Substitutions in a minibinder against a putative transcriptional regulator from Bacillales

The starting design was a 92-residue minibinder that laid two helices across strands, loops and helices of its target, a putative transcriptional regulator from Bacillales. All structures and outcomes here were computed, and none was measured.

Target sequence: MRVVKNNLRVLMAKHKMDIQDVHEKTGLSRTTISKLYHEESQKLGIDTIAKLCDLFECQIQDLLYLEEADEQ

Starting binder sequence: SMSLPALVSEFARRNRDTLEALYLIHLEFRKEEIEAGEIEEEGEGEEGRYKHFRAVTQRFLRQEVKRTGKFPPDELRAIANMVIRAFLPLMQ

A model of the two together, with the target as the first chain:
Amino acid sequence: MRVVKNNLRVLMAKHKMDIQDVHEKTGLSRTTISKLYHEESQKLGIDTIAKLCDLFECQIQDLLYLEEADEQ
Amino acid sequence: SMSLPALVSEFARRNRDTLEALYLIHLEFRKEEIEAGEIEEEGEGEEGRYKHFRAVTQRFLRQEVKRTGKFPPDELRAIANMVIRAFLPLMQ
Repeated sequence: MRVVKNNLRVLMAKHKMDIQDVHEKTGLSRTTISKLYHEESQKLGIDTIAKLCDLFECQIQDLLYLEEADEQ
Repeated sequence: SMSLPALVSEFARRNRDTLEALYLIHLEFRKEEIEAGEIEEEGEGEEGRYKHFRAVTQRFLRQEVKRTGKFPPDELRAIANMVIRAFLPLMQ
């Protein structure tokens, strides 16, 4: 089965931003940003996706990708 | 010089993984709303069932228009419905 992952950590590093910078520039809560940064949430609202893509001037496929989950 | 249906089919095929990611996110939102008892949908057919997925797909199409100039920007809701219809069979 596949799970949704994000490139927020990579995009933030590329643009030299920390969680506070993203919070200040997007208005997204630091909790929301931290959960995405640490891969602790799969819930991304349309507004969150839009704000992150606008901030990093990237496309949705630059932000989101699929990864195969391990099976036992 | 491609027709709109051909552009839609190519877009759905080329972006299958991204559309699947957006679809899985949509399902998580619906699951959470159902578990919380927050969903009250009347006339749930294709229009209501895929409301969130259509909205994110429409957002995705706006980025594609900006990047490439393809797709008429004043028809993106209808085009998003076409993309969804082309995409869903690819998941089978």

On the binder's first helix, D17 and E20 formed salt bridges with target R2, and E32 with target K43. Between these anchors, binder A21, L24 and I25 covered a hydrophobic patch around target V4. The second helix lay against target I46, A50, Q59 and I60. Substituted positions always refer to the binder, and the starting design served as the first lead.

The first mutant combined F to V at position 29, A to M at 55 and Q to H at 63. Binder F29 had rested on target K43, L44 and G45, binder A55 had grazed target I46, and binder Q63 had met target Q59 while hydrogen-bonding to the target I60 backbone. Predicted affinity fell sharply. No reliable pose emerged, so the loss could not be traced to any one substitution.

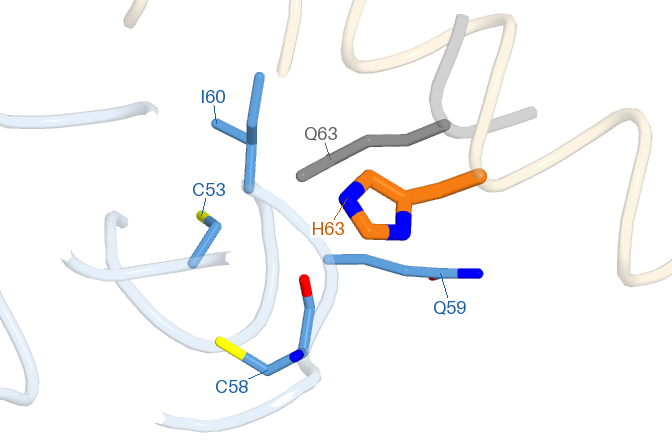
Q to H at position 63 is shown with the old side chain gray, the new one orange and target C53, C58, Q59 and I60 blue. Throughout, dashed lines are the polar contacts of just the one model drawn; only those that persist from model to model count as bonds in the text.

Next came A to W at position 21, L to I at 22 and Q to W at 63. Binder A21 had sat against target V4 and L66, binder L22 had brushed target I49, I60 and L64, and binder Q63 had supplied its backbone hydrogen bond. For binding, the combination was predicted to be detrimental. The binder's placement was uncertain, though either tryptophan might have been too bulky.

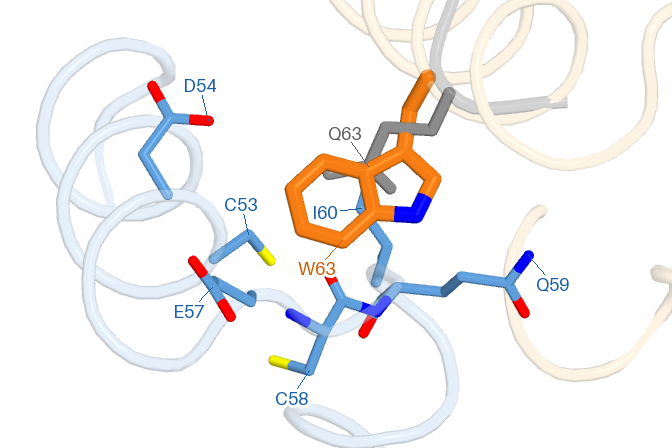
Q to W at position 63 is overlaid on the earlier pose near target C53, Q59 and I60.

Another mutant carried F to S at position 29 and E to D at both 32 and 64. Binder F29 and E32 had engaged the target's K43 loop, whereas binder E64 had no consistent partner. The modelled complex bound about as tightly as the current lead, which was retained. Binder S29 left the loop, and binder D32 touched target K43 without a salt bridge. Binder A21 lost target V4, but binder I25 gained target I49, perhaps offsetting the losses.

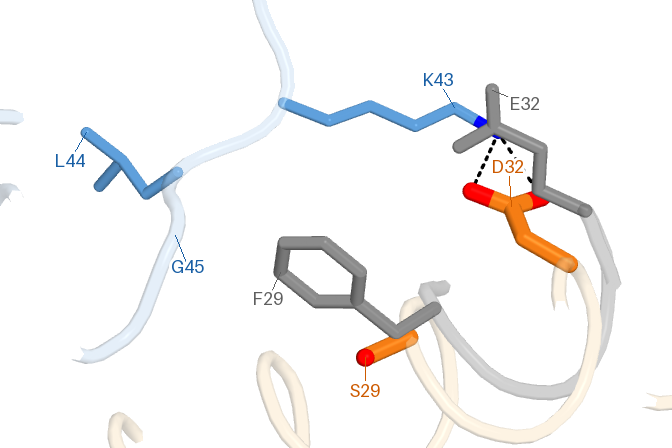
F to S at position 29 and E to D at 32 are shown with target K43, L44 and G45.

T to Q at position 18 lengthened a residue in slight contact with target I60 and Q61. Computed affinity dropped steeply. No dependable pose was obtained, but glutamine may have needed more room than the site offered.

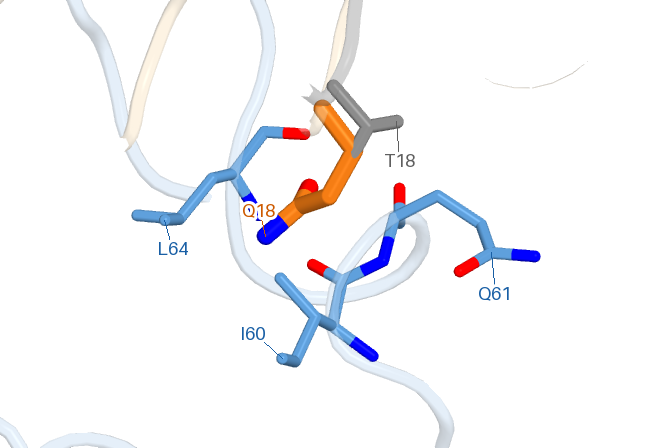
T to Q at position 18 is overlaid on the earlier pose beside target I60, Q61 and L64.

I to L at position 25 reshaped a side chain nestled against target V4, L44 and L64. The substitution was predicted to harm binding, and the pose became uncertain. Since both residues are hydrophobic and equal in size, the position of the branch probably mattered.

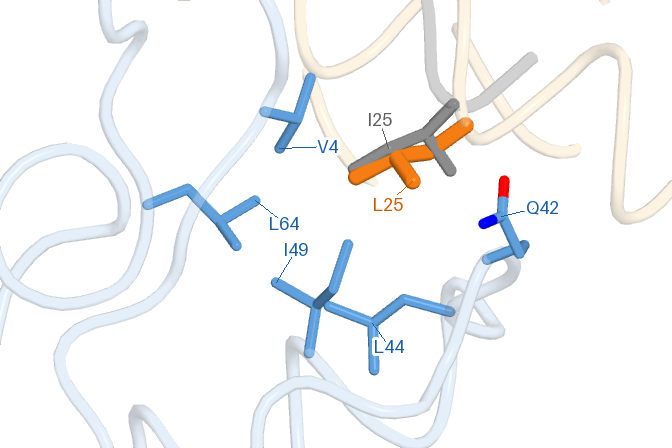
I to L at position 25 is shown among target V4, L44, I49 and L64.

R to L at position 59 replaced an arginine that touched target A50 and formed a salt bridge with target D54. The complex was predicted to bind far more tightly, and this mutant became the current lead. Binder L59 contacted target I49, A50 and I60. Burying leucine among these nonpolar residues apparently outweighed the lost salt bridge.

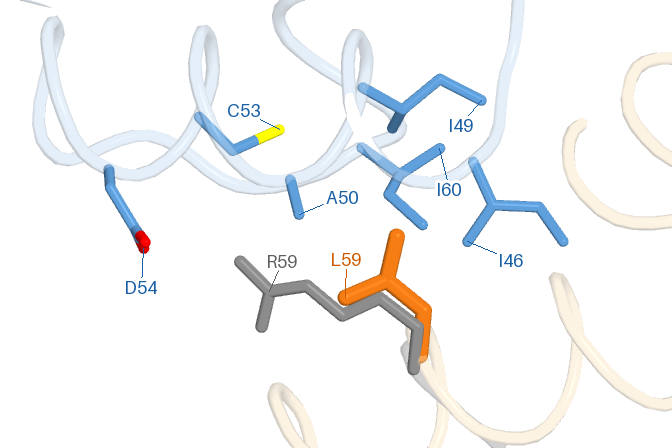
R to L at position 59 is shown with target I49, A50, D54 and I60.

With that leucine carried forward, D to Y at position 17 removed a salt bridge partner of target R2. Predicted affinity went down markedly. The binder could not be placed reliably, plausibly because a large neutral ring cannot pair with arginine as a carboxylate does.

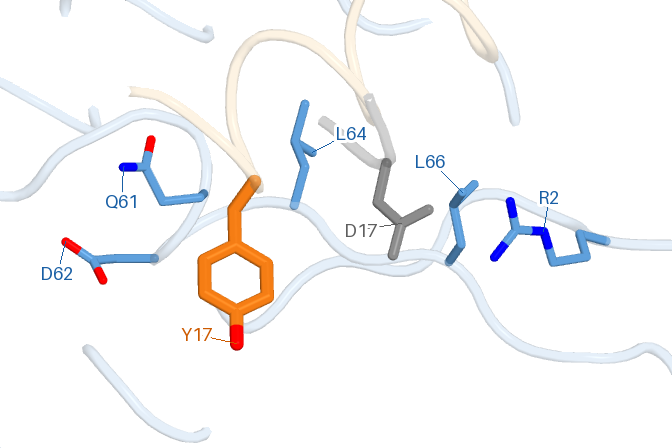
D to Y at position 17 is overlaid on the earlier pose near target R2, L64 and L66.

I to R at position 25 put a charge where isoleucine had met target V4 and L44. For binding, this was computed to be strongly detrimental. No trustworthy pose resulted, and the cost of burying a long charged side chain in a hydrophobic patch was a likely cause.

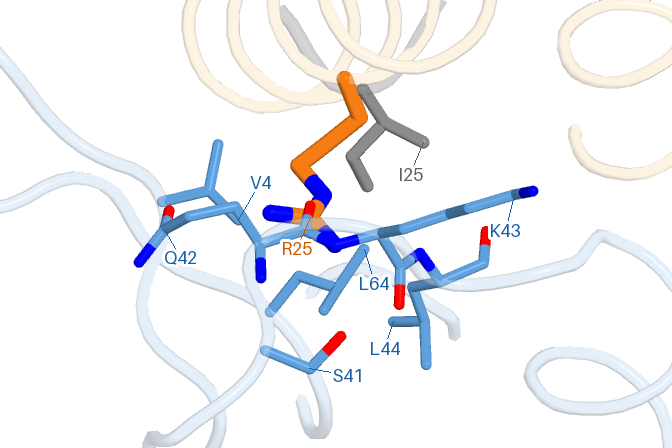
I to R at position 25 is overlaid on the earlier pose near target V4, K43, L44 and L64.

A to K at position 21 replaced the methyl group facing target V4 and L66. The modelled complex bound far less tightly than the current lead. The binder shifted, its K21 found no stable partner, and its D17 and T18 lost target R2 and I60, respectively. New contacts, including binder L24 with target L66, did not compensate. Lysine probably could not fit the original site.

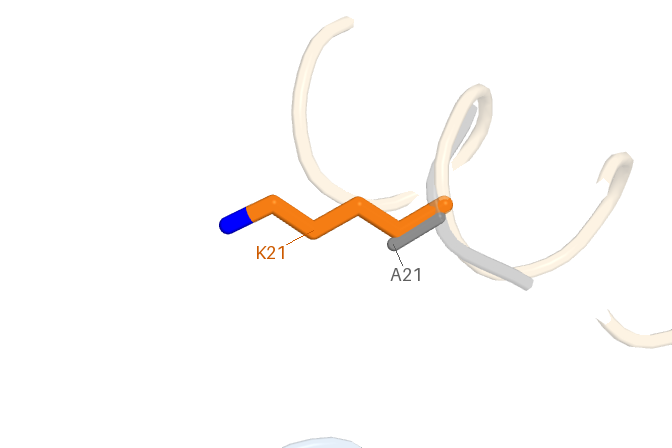
A to K at position 21 is shown with the old binder overlaid on the new pose and no target residue near enough to draw.

A to V at position 21 made a smaller, nonpolar addition against the same target V4 and L66. Expected affinity declined. Binder V21 kept both partners and reached target L64 and Y65, but binder I25 lost target V4. Even modest bulk here seemed to disturb neighbouring packing.

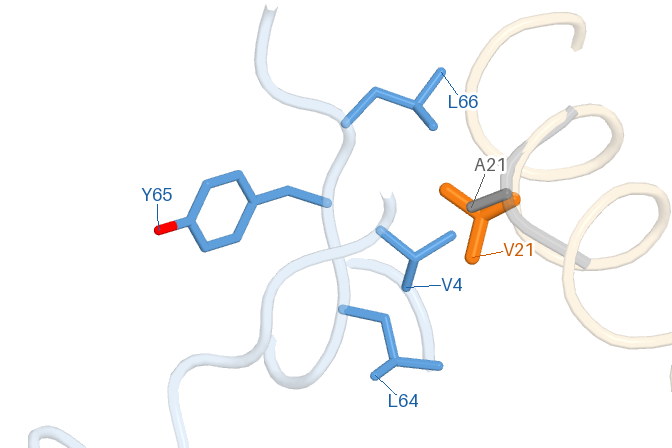
A to V at position 21 is shown with target V4, L64, Y65 and L66.

L to D at position 24, F to Q at 60 and Q to F at 63 were tested together. The leucine had covered target V4, and the other two had engaged target I60. The set was predicted to be very damaging to binding. No reliable pose identified the cause, although lost hydrophobic packing and a lost hydrogen bond were both plausible.

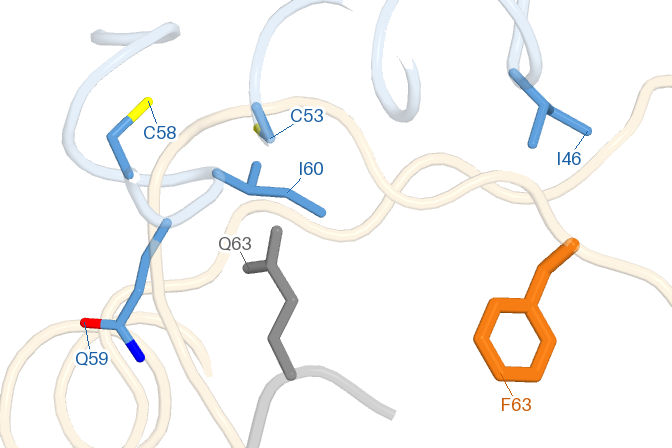
Q to F at position 63 is overlaid on the earlier pose near target C53, Q59 and I60.

The next mutant combined E to A at position 28, F to E at 29 and V to F at 56. The old residues had touched target Q42, the target's K43 loop and target I46, respectively. The complex was predicted to bind more tightly and became the current lead. Binder A28 only grazed target Q42, while binder E29 hydrogen-bonded to the target L44 backbone. Binder F56 spanned target I46 and I49, and binder L59 gained target I46. Fuller coverage of these isoleucines may have helped, but no substitution was tested alone.

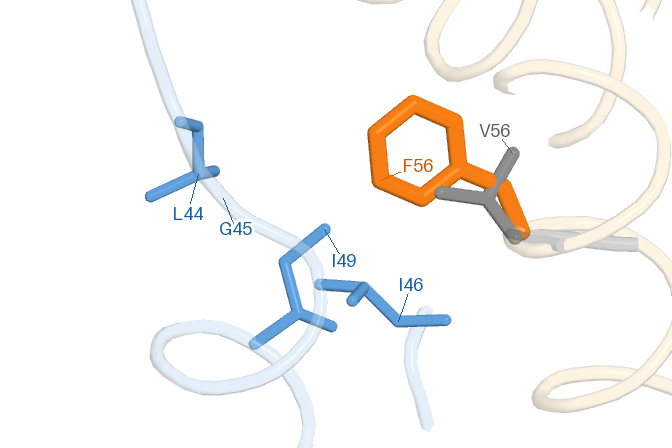
V to F at position 56 is shown with target L44, G45, I46 and I49.

On that background, A to E at position 28 and E to F at 29 restored the starting residues, alongside E to D at 32. The outgoing residues had made the light contact with target Q42, the hydrogen bond to target L44 and the salt bridge with target K43. Predicted affinity rose, making this the current lead. Binder E28 met target K43, binder D32 kept the salt bridge, and binder F29 again covered target K43, L44 and G45. Together they probably enclosed the loop better.

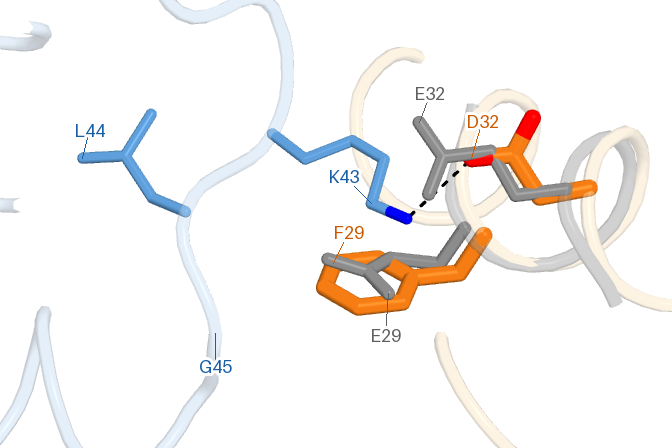
E to F at position 29 and E to D at 32 are shown with target K43, L44 and G45.

R to H at position 67 altered a residue that only skimmed target Q59. For binding, it was predicted to be roughly neutral, and it was not kept. Histidine settled against target Q59, but this peripheral contact seemed to add little.

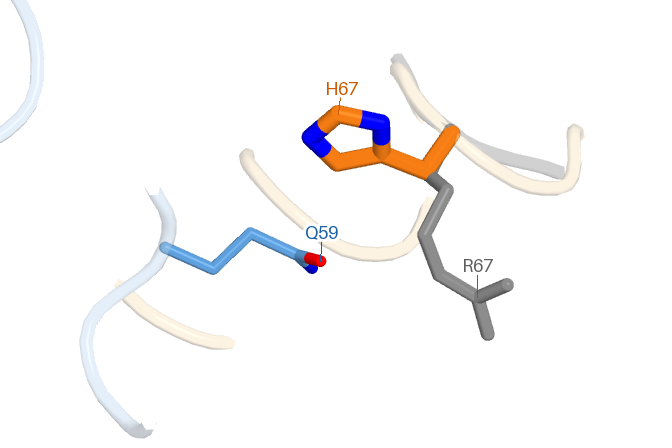
R to H at position 67 is shown beside target Q59.

E to Q at position 28 and F to L at 29, both on the target's K43 loop, accompanied Q to W at 63, the hydrogen-bond partner of target I60. The modelled complex bound much less tightly than the current lead. Binder Q28 disengaged, binder L29 scarcely reached the loop, and binder W63 touched target Q59 without the hydrogen bond. Although binder F56 gained target G45, losses on both helices probably dominated.

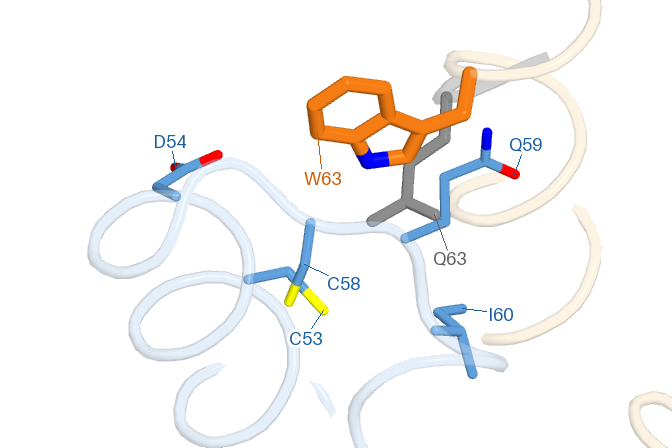
Q to W at position 63 is shown with target C53, D54, C58, Q59 and I60.

I to K at position 25, F to K at 60 and E to L at 64 followed. The isoleucine had contacted target V4 and L44, the phenylalanine target I60 and Q61, and the glutamate, marginally, target Q59. Computed affinity fell heavily. The pose was unresolved, though lysines would be expected to suit these largely nonpolar sites poorly.

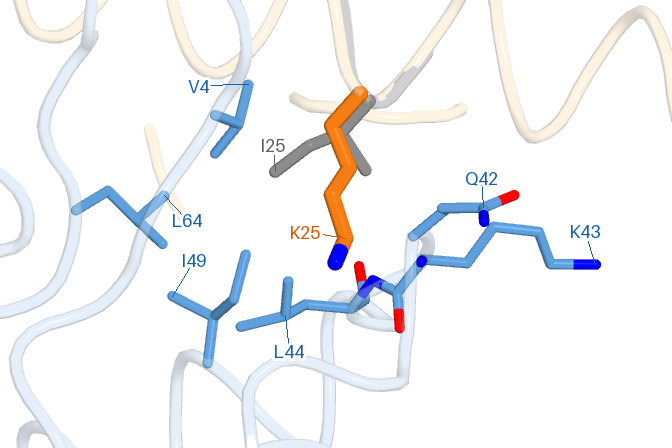
I to K at position 25 is overlaid on the earlier pose near target V4, L44, I49 and L64.

A to W at position 55, at the edge of target I46, was combined with F to W at 60 and Q to M at 63, both on target I60. These substitutions were predicted to be highly detrimental to binding. Binder W55 remained marginal, binder W60 lost target Q61, and binder L22 lost target I60. Binder M63 reached target C53 but lacked the backbone hydrogen bond, a possible contributor to the decline.

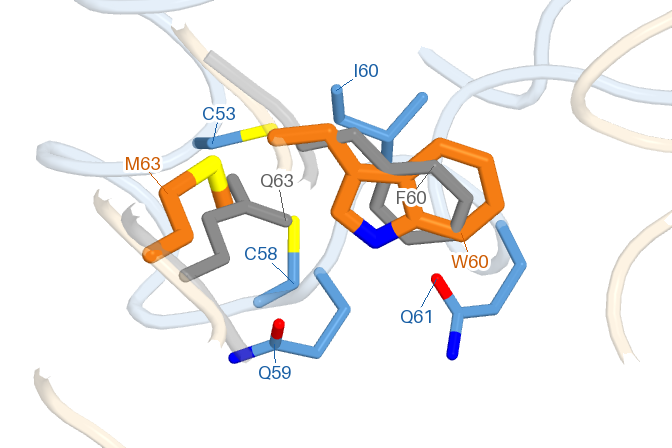
Q to M at position 63 and F to W at 60 are shown with target C53, Q59, I60 and Q61.

D to V at position 32 removed the carboxylate paired with target K43. The complex was predicted to bind far less tightly than the current lead. Valine merely brushed target Q42, and the pose shifted. Binder L24 and I25 gained target L66, while binder D17 lost target R2 and L66, and binder T18 lost target I60. The acidic residue may have helped hold the whole helix in register.

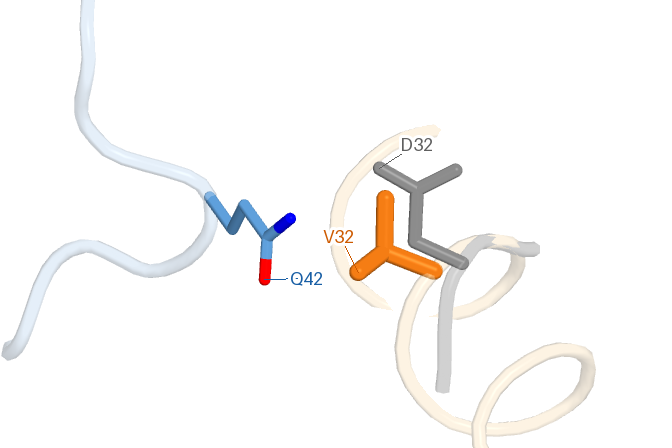
D to V at position 32 is shown near target Q42, with the old binder overlaid on the new pose.

The best design overall carried E to D at position 32, V to F at 56 and R to L at 59. It had a confidently modelled interface and far better predicted binding than the start.

Final binder sequence: SMSLPALVSEFARRNRDTLEALYLIHLEFRKDEIEAGEIEEEGEGEEGRYKHFRAFTQLFLRQEVKRTGKFPPDELRAIANMVIRAFLPLMQ

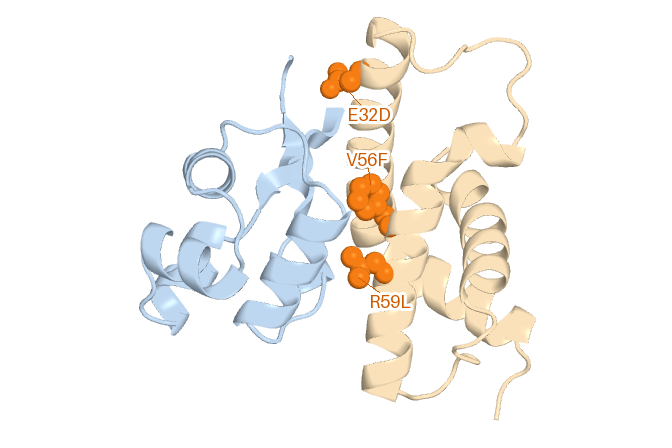
The final complex is shown with the target pale blue, the binder pale orange and side chains differing from the start as orange spheres.

The predictions favored a hydrophobic centre flanked by acidic anchors, with binder D17 and E20 facing target R2, and binder E28 and D32 facing target K43. Between them, they preferred a compact threonine at 18, alanine at 21 and isoleucine at 25, with leucine retained at 24. Phenylalanine at 29 suited the target loop but was dispensable in some combinations. On the second helix, leucine at 59 had the clearest support, flanked by phenylalanines at 56 and 60 over target I46, I49 and I60. Glutamine at 63 supplied a backbone hydrogen bond, and every mutant replacing it fared worse, although none changed it alone. The predictions disfavored added bulk at 18 or 21, charge at 21 or 25, and loss of the acid at 17 or 32.